# Tuning an antibody interface against ribosome-binding factor A

The target was ribosome-binding factor A from Planctomycetota, a member of a bacterial protein family that helps the small ribosomal subunit mature. Its site was mostly helical, bordered by loops and a short strand.

Target sequence: MSINIPRGKTDAVIDRILEALRAYEVDHPDARIDLYRQNPVSVRIRIIDPDFAGRSKIDRSKEVWKYLNSLSDEIQSDLSALILLTTEETSKSIANLEFEDPIPSSL

Starting antibody Fv: VH: QVQLVQSGAEVKKPGASVKVSCKASGYTSTDSAIHWVRQAPGQGLEWMGYIFLGRGTASYHQNFKDRVTMTRDTSISTAYMELSRLRSDDTAVYYCARTDGEKSTFFIFAIWGQGTTVTVSS VL: DIVMSQSPSSLSASVGDRVTITCKSSQSLDDLLNFFPFLAWYQQKPGKSPKLLIYWVDDRASGVPDRFSGSGSGTDFTLTISSLQPEDFATYYCQQASKTPTFGQGTKLEIK

This is the structural model for those sequences.
């Protein structure tokens, strides 16, 4: 299984997002995906995918959103971060560092 | 095709409240958010908050949190926005709006009501 | 809140002209942690509600002519009308939704 929940509890919102991201994995078999609930109003997703090489941040986002578009307004309102990197970019990304070692939420 | 139809124009005195309605019509198969956006005369657009039409939970912009209440009546597919303790600078056109519901555009508004003019004057 | 600043505030142009309207955000929308492609452009004619033209920075909404295009990244975004038509007289607003939604102050386009 290449989808990981590194922290936080699962809930119905996480489960629905997980279903959508499994469809992404079918089309992107080398992707590594992590998601977690940061707080009651915040879910964070990271996708590390070699298929992102040479693609802009906008184009990466649009590709992933093909799979997230089916989610209800309620689920989408919980998404607070979508971090889309190649393996090479992980050592240079400030957003990736925060994903790995997040600052505690005051909410 | 989903359409949003709003209540008619209102004239209010400072300190009063106004309640604007927004009726959703046409086919809708999922719970959706109705957003409220206002526009003062000659000014840009200001997002106020949203309410989920089905479950009734709401989220407000911090600037309006203490004065706005959003409610709904599911039996008639209608959302309401009530703004209290009105001031002259609350004079604006108040719009309800929503996404098309099929794309990842929760805060991007494809469907708008016709607007409700609220005038606050002494 | 992220402030969206449009330029110019108004302009006049002739039918057939290429028109460019810019929108600048007070902070980068390309921060990967906070970036969603929720950057949109709306057209509003006098007495009417706004009409969605562009979403996700550069995707046209249904029924919008292909003379309208969007572009940009980071803090700088652009709406282009490649060959201005008489019906394009309107005010144009940009909007971001990477965080709490905010709109630009508008650009009024007058056709000579």

Antibody residues are marked HC (heavy chain) or LC (light chain) and numbered sequentially along each chain; unmarked residues belong to the target. All structures and shifts in binding described here were predicted by computation, and none was observed experimentally.

At the start, the HC faced the target's acidic Asp73 and Glu74. The LC lay against Lys57, Ile58, Lys62 and Trp65 and reached the strand around Leu82. Each step was built on the running best and compared with it.

## Step 1: HC R55Y + LC D58E

This pair came out far behind the starting design in the prediction. HC Arg55 had formed a salt bridge with target Glu74, and LC Asp58 another with Lys62. Tyrosine cannot supply arginine's positive charge, while glutamate keeps aspartate's charge but moves it outward. Either could have disturbed the pairing, though the variant could not be placed reliably enough to tell.

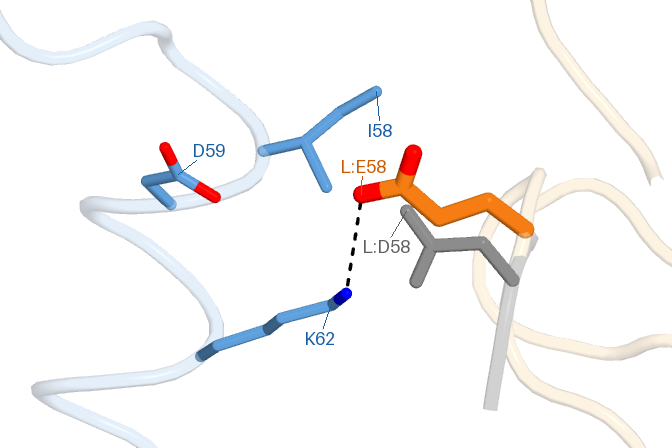
LC D58E beside target Ile58, Asp59 and Lys62, with the old side chain gray, the new one orange and target residues blue. The close-ups each come from a single predicted structure, whose polar contacts are dashed; a bond that most other predictions lack is treated as absent in the text.

## Step 2: HC F106Y + LC D59E

These changes were predicted to be tolerated, with no clear gain, so the starting design was kept. The ring at HC 106 still met target Ser77 but exchanged Asp73 for Gln76. LC Glu59 preserved the salt bridge to Lys62 and also rested against that residue. Keeping a ring and an acid probably preserved what these positions contributed.

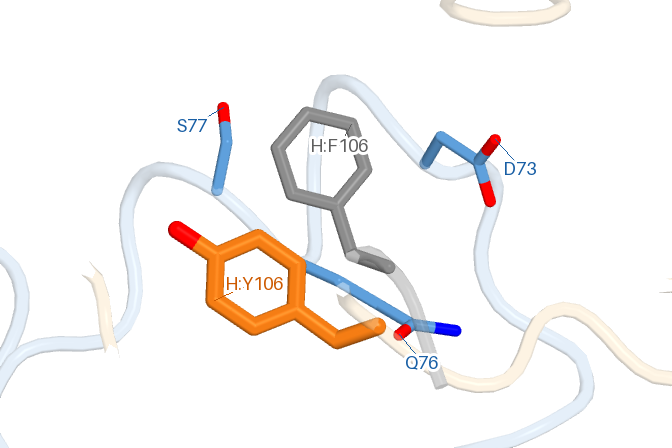
HC F106Y with target Asp73, Gln76 and Ser77.

## Step 3: HC K103D + HC S104G + LC D58E

The predicted effect was negative. HC Lys103 and HC Ser104 had only grazed the target near Asn69, whereas LC Asp58 had paired with Lys62. The new contacts were uncertain. LC D58E had now appeared in two losing variants, but reversing a charge and adding a flexible glycine in CDR-H3 could also explain this result.

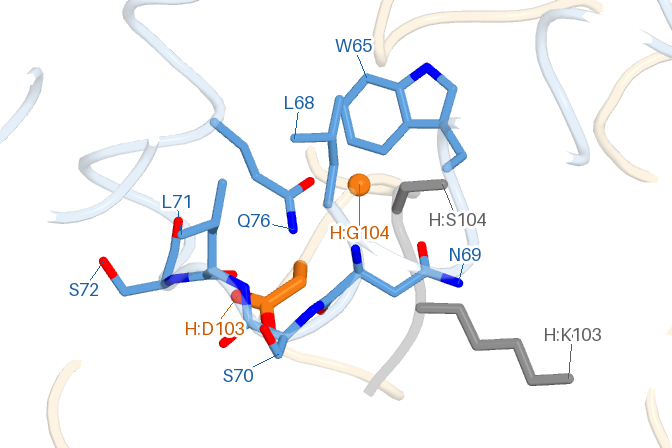
HC S104G + HC K103D, overlaid on the earlier pose near target Trp65, Asn69 and Gln76.

## Step 4: HC K103L + LC W56Y + LC D59E

The combination was predicted to be damaging, and it yielded no dependable model of the complex. LC Trp56 had lain against target Lys62 and Trp65, a surface that tyrosine's smaller ring may cover less well. LC D59E had been tolerated in step 2, so suspicion fell more on the ring change or on HC Leu103, at the rim near Asn69.

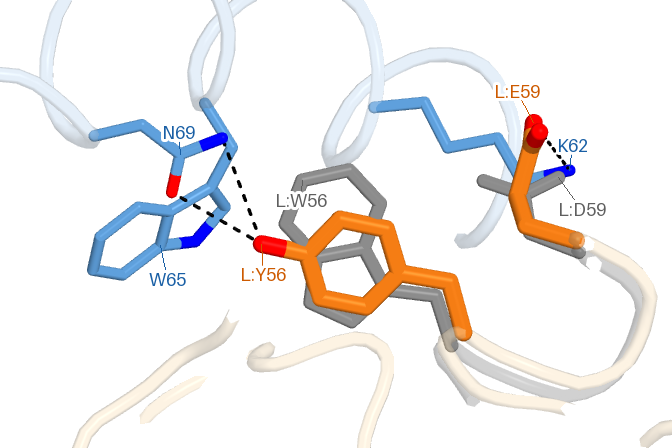
LC W56Y + LC D59E with target Lys62, Trp65 and Asn69.

## Step 5: HC R55G + LC F36P

This variant fell behind in the prediction. Glycine removed the HC side chain that had paired with target Glu74. Proline replaced an LC ring nestled among Trp65, Leu79 and Leu82, and it also restricts the backbone. Lost charge pairing and lost hydrophobic contact were both plausible causes, although the variant's position remained unresolved.

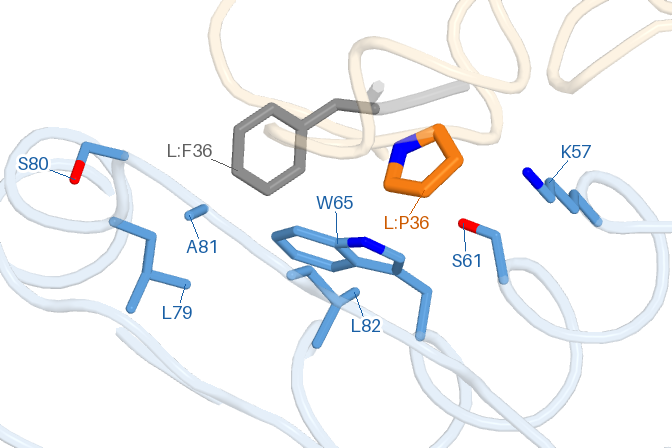
LC F36P among target residues including Trp65, Leu79 and Leu82.

## Step 6: HC K103E + HC S104I + LC F36G

Here the predicted effect was strongly negative, and no trustworthy arrangement emerged. Glycine at LC 36 left nothing to fill the hydrophobic patch by target Trp65. That fitted step 5, but the new acid and branched side chain in CDR-H3, where contact with Asn69 had been slight, may have added to the cost.

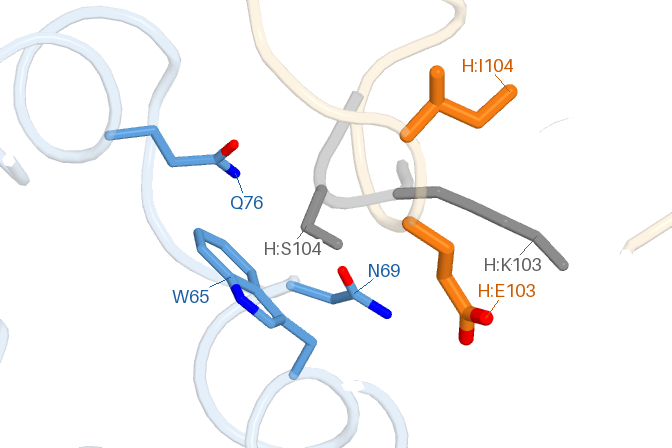
HC S104I + HC K103E, superimposed on the earlier pose beside target Trp65, Asn69 and Gln76.

## Step 7: HC E102K + LC F35A

The pair came out ahead in the prediction and became the running best. LC Phe35 had merely brushed target Lys57, Ser61 and Leu82. LC Ala35 settled against Leu79, Ser80 and Ala81, and its backbone hydrogen-bonded to Trp65. Next door, LC Phe36 traded Leu82 for Gln76.

A smaller side chain can thus make closer contact, probably by letting its loop approach. HC Lys102 skimmed Asn69 just as the glutamate had, but charge acts at a distance, so its contribution could not be excluded.

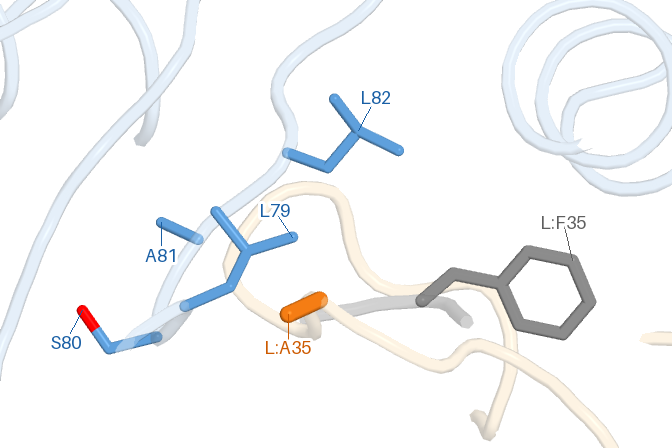
LC F35A near target Leu79, Ser80, Ala81 and Leu82, with the old binder overlaid on the new pose.

## Step 8: HC F52E + HC R55G

Against the new running best, these changes were predicted to be severely damaging. HC Phe52 had covered target Asp73, Glu74 and Ser77, while HC Arg55 had paired with Glu74. The variant had no reliable placement, but adding an acid beside target acids while deleting a positive charge would be expected to cause repulsion.

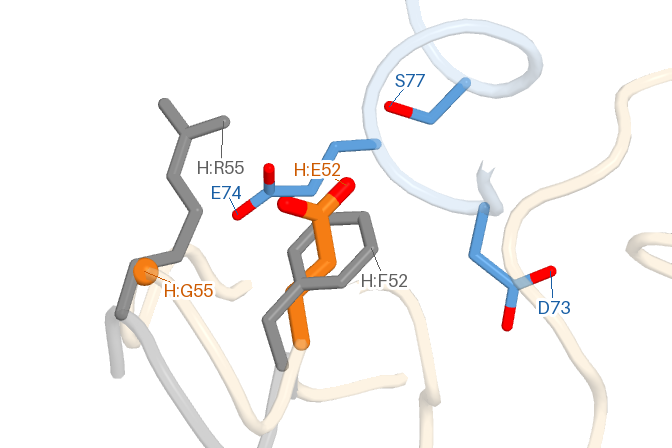
HC F52E + HC R55G, laid over the earlier pose with target Asp73, Glu74 and Ser77.

## Step 9: HC F106Y + LC D30N

The prediction put this variant far behind and left its geometry uncertain. HC Phe106 had contacted target Asp73 and Ser77, with a backbone hydrogen bond to Gln76, and LC Asp30 had rested on Lys57. Because HC F106Y was tolerated in step 2, losing the negative charge beside Lys57 seemed the likelier cause, though the surrounding sequence now differed.

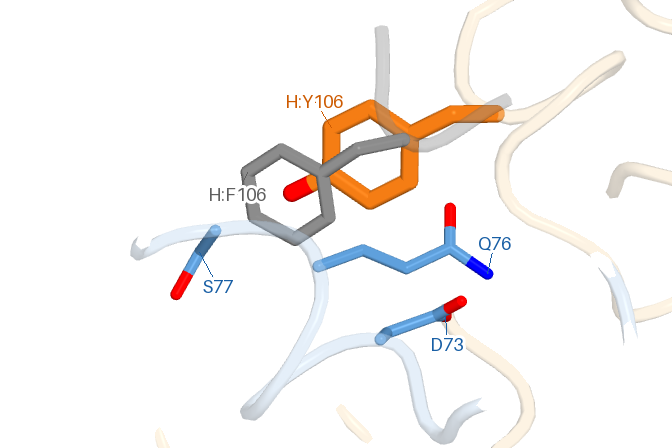
HC F106Y shown against target Asp73, Gln76 and Ser77.

## Step 10: HC S104D + LC D30L

A large negative effect was predicted, with no credible pose to inspect. Leucine, like asparagine before it, removed the LC acid next to target Lys57, which strengthened the case for a negative charge there. However, HC Asp104 introduced a charge where serine had lightly touched Asn69 and Gln76, and the two effects could not be separated.

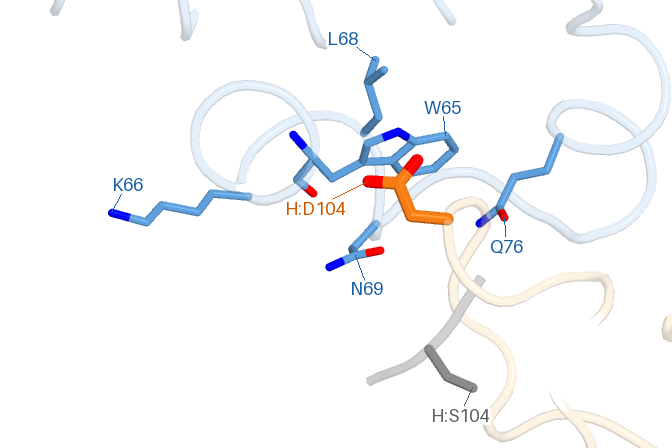
HC S104D, placed on the earlier pose near target Trp65, Lys66, Asn69 and Gln76.

## Step 11: HC S32D + LC F38W

These changes were predicted to be highly damaging. HC Ser32 had sat at the edge of target Asp73 and LC Phe38 against Trp65, but neither replacement held a consistent contact. The antibody shifted, losing the HC Ala33 backbone hydrogen bond to Asp73 and the packing of HC Phe52 against Asp73 and Glu74. HC Asp31 and HC Asp100 ended up near the like charge of Asp73. The extra acid, the bulkier ring or both may have driven the shift.

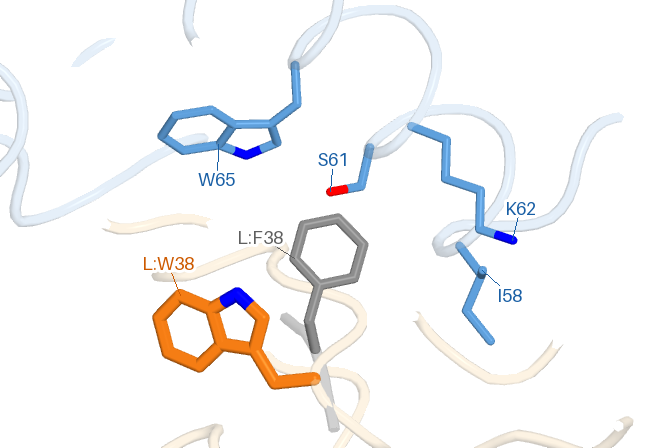
LC F38W with target Ile58, Ser61, Lys62 and Trp65.

## Step 12: HC F52L + LC K99F

This pair was predicted to be strongly advantageous and was carried forward. HC Leu52 retained contact with target Glu74 and Ser77 but released Asp73. HC Arg55 added a salt bridge to Asp78 and a backbone hydrogen bond to Glu74, and the backbones of HC Asp31 and Glu74 became hydrogen-bonded.

The smaller leucine may have let neighboring residues settle. LC 99 had no stable target contact before or after, so any benefit from it went unexplained by the contacts.

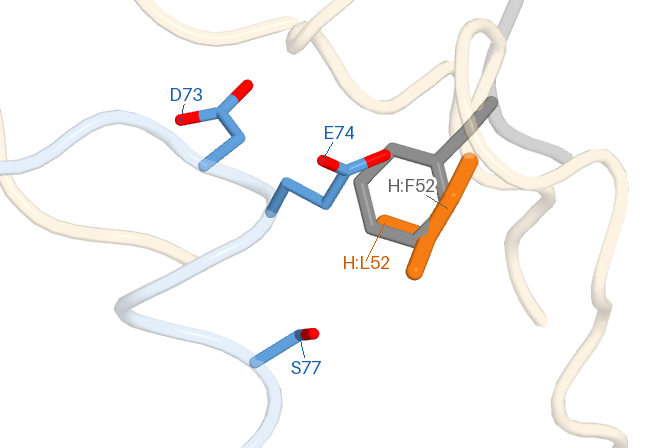
HC F52L beside target Asp73, Glu74 and Ser77.

## Step 13: HC L52F + HC T99R + HC F107L

The predicted effect was positive, and all three changes entered the running best. HC Thr99 had scarcely reached target Asp73. HC Arg99 formed a salt bridge with it and hydrogen-bonded to the backbone of Asn69 and Leu71, a role suited to arginine's long reach and multiple hydrogen-bond donors.

HC Phe52 regained Asp73, while the Asp78 bridge and the HC Asp31 bond from step 12 disappeared. HC 107 stayed out of regular contact. The arginine offered the clearest explanation, so the result did not establish that phenylalanine beat leucine at HC 52.

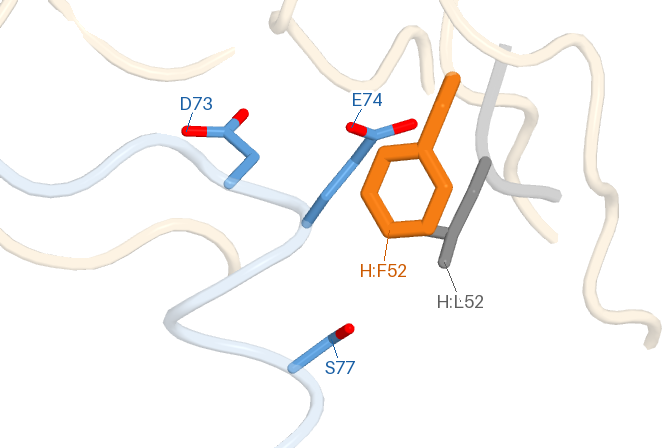
HC L52F next to target Asp73, Glu74 and Ser77.

## Step 14: HC T105P + LC L33E

This variant came out behind in the prediction. HC Thr105 had leaned on target Trp65, whereas proline only grazed Asn69 and Gln76. LC Glu33 kept contact with Ala95 and hydrogen-bonded to Ser93, but gave up leucine's packing against Ile83 and its backbone bond with Leu82. The backbones of LC Leu32 and LC Asn34 also let go of Lys57. New contacts from LC Ala35 to Leu82 and Leu84 apparently did not compensate.

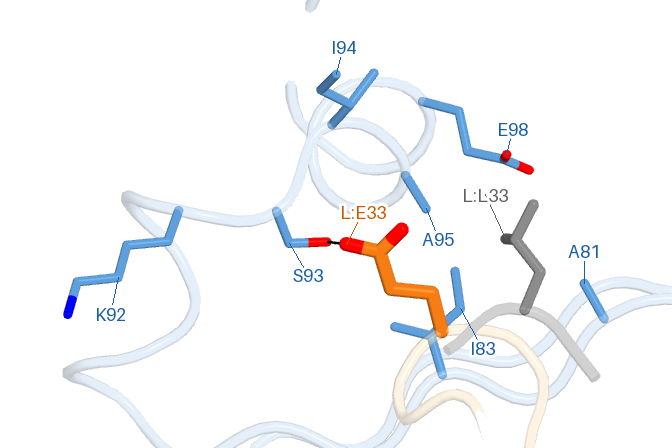
LC L33E among target residues including Ile83, Ser93 and Ala95.

## Step 15: HC F52Y + LC F36P

The predicted effect was sharply negative. HC Tyr52 preserved packing against target Asp73 and Glu74 and added a hydrogen bond to Ser77. LC Pro36 met Ser61 and Trp65 but lacked phenylalanine's reach to Gln76 and Leu79, and nearby loop residues lost their hold on Lys57. The proline was the more likely culprit, consistent with step 5.

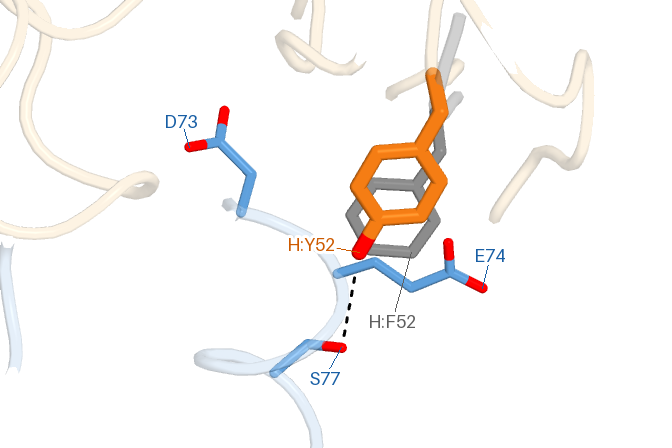
HC F52Y with target Asp73, Glu74 and Ser77.

## Step 16: HC D31E + HC T105N

These changes were predicted to be damaging and were not kept. HC Glu31 touched target Ser72 as aspartate had, but HC Asn105 made only glancing contact with Trp65, where threonine had packed. CDR-L1 gained some packing yet lost backbone hydrogen bonds to Lys57 and Leu82. As no LC residue had changed, the effect seemed to spread between chains.

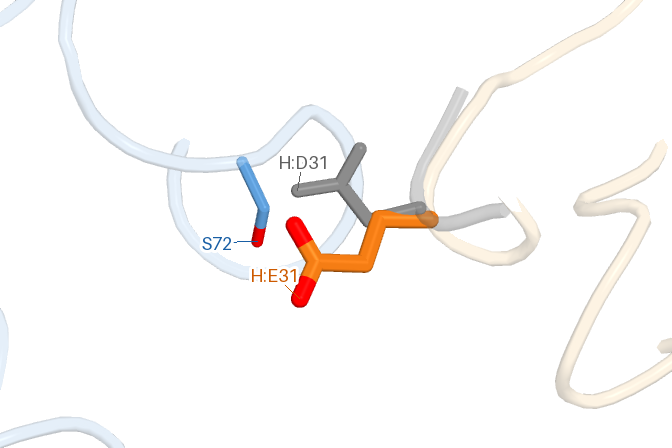
HC D31E beside target Ser72.

## The best design and what the target favored

The design from step 13 was best overall, far ahead of the start in the prediction and with a confidently modelled interface. It carried HC T99R + HC E102K + HC F107L + LC F35A + LC K99F.

Final sequence: VH: QVQLVQSGAEVKKPGASVKVSCKASGYTSTDSAIHWVRQAPGQGLEWMGYIFLGRGTASYHQNFKDRVTMTRDTSISTAYMELSRLRSDDTAVYYCARRDGKKSTFLIFAIWGQGTTVTVSS VL: DIVMSQSPSSLSASVGDRVTITCKSSQSLDDLLNAFPFLAWYQQKPGKSPKLLIYWVDDRASGVPDRFSGSGSGTDFTLTISSLQPEDFATYYCQQASFTPTFGQGTKLEIK

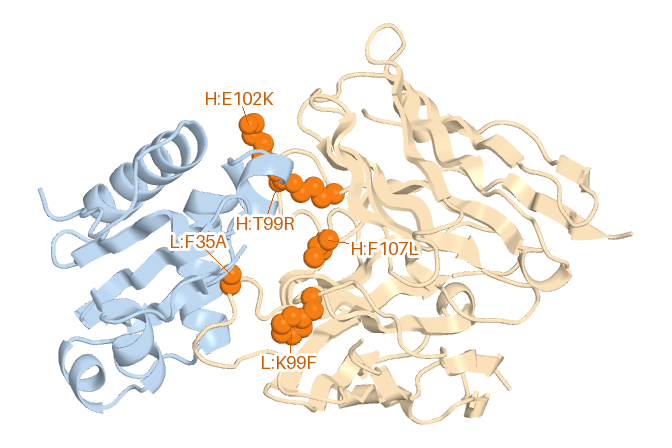
The final complex, with the target pale blue, the antibody pale orange and side chains that differ from the start as orange spheres.

The predictions favored positive charge opposite the target's acids, with HC Arg99 at Asp73 and HC Arg55 at Glu74. Alongside sat phenylalanine or leucine at HC 52 and an aromatic ring at HC 106. Opposite the lysines they favored acids: LC Asp30 by Lys57, and LC Asp58 with either acid at LC 59 by Lys62.

Around Trp65, the preferred designs held LC Phe36, LC Phe38, LC Trp56 and HC Thr105. Small LC Ala35 and hydrophobic LC Leu33 suited the strand and its adjoining loop.

Because changes always came in groups, these preferences remain inferences. On that evidence, the predictions argued against adding acids near Asp73 and Glu74, neutralizing HC 55 or LC 30, putting proline or glycine at LC 36, and disturbing the backbone hydrogen bonds between CDR-L1 and the target.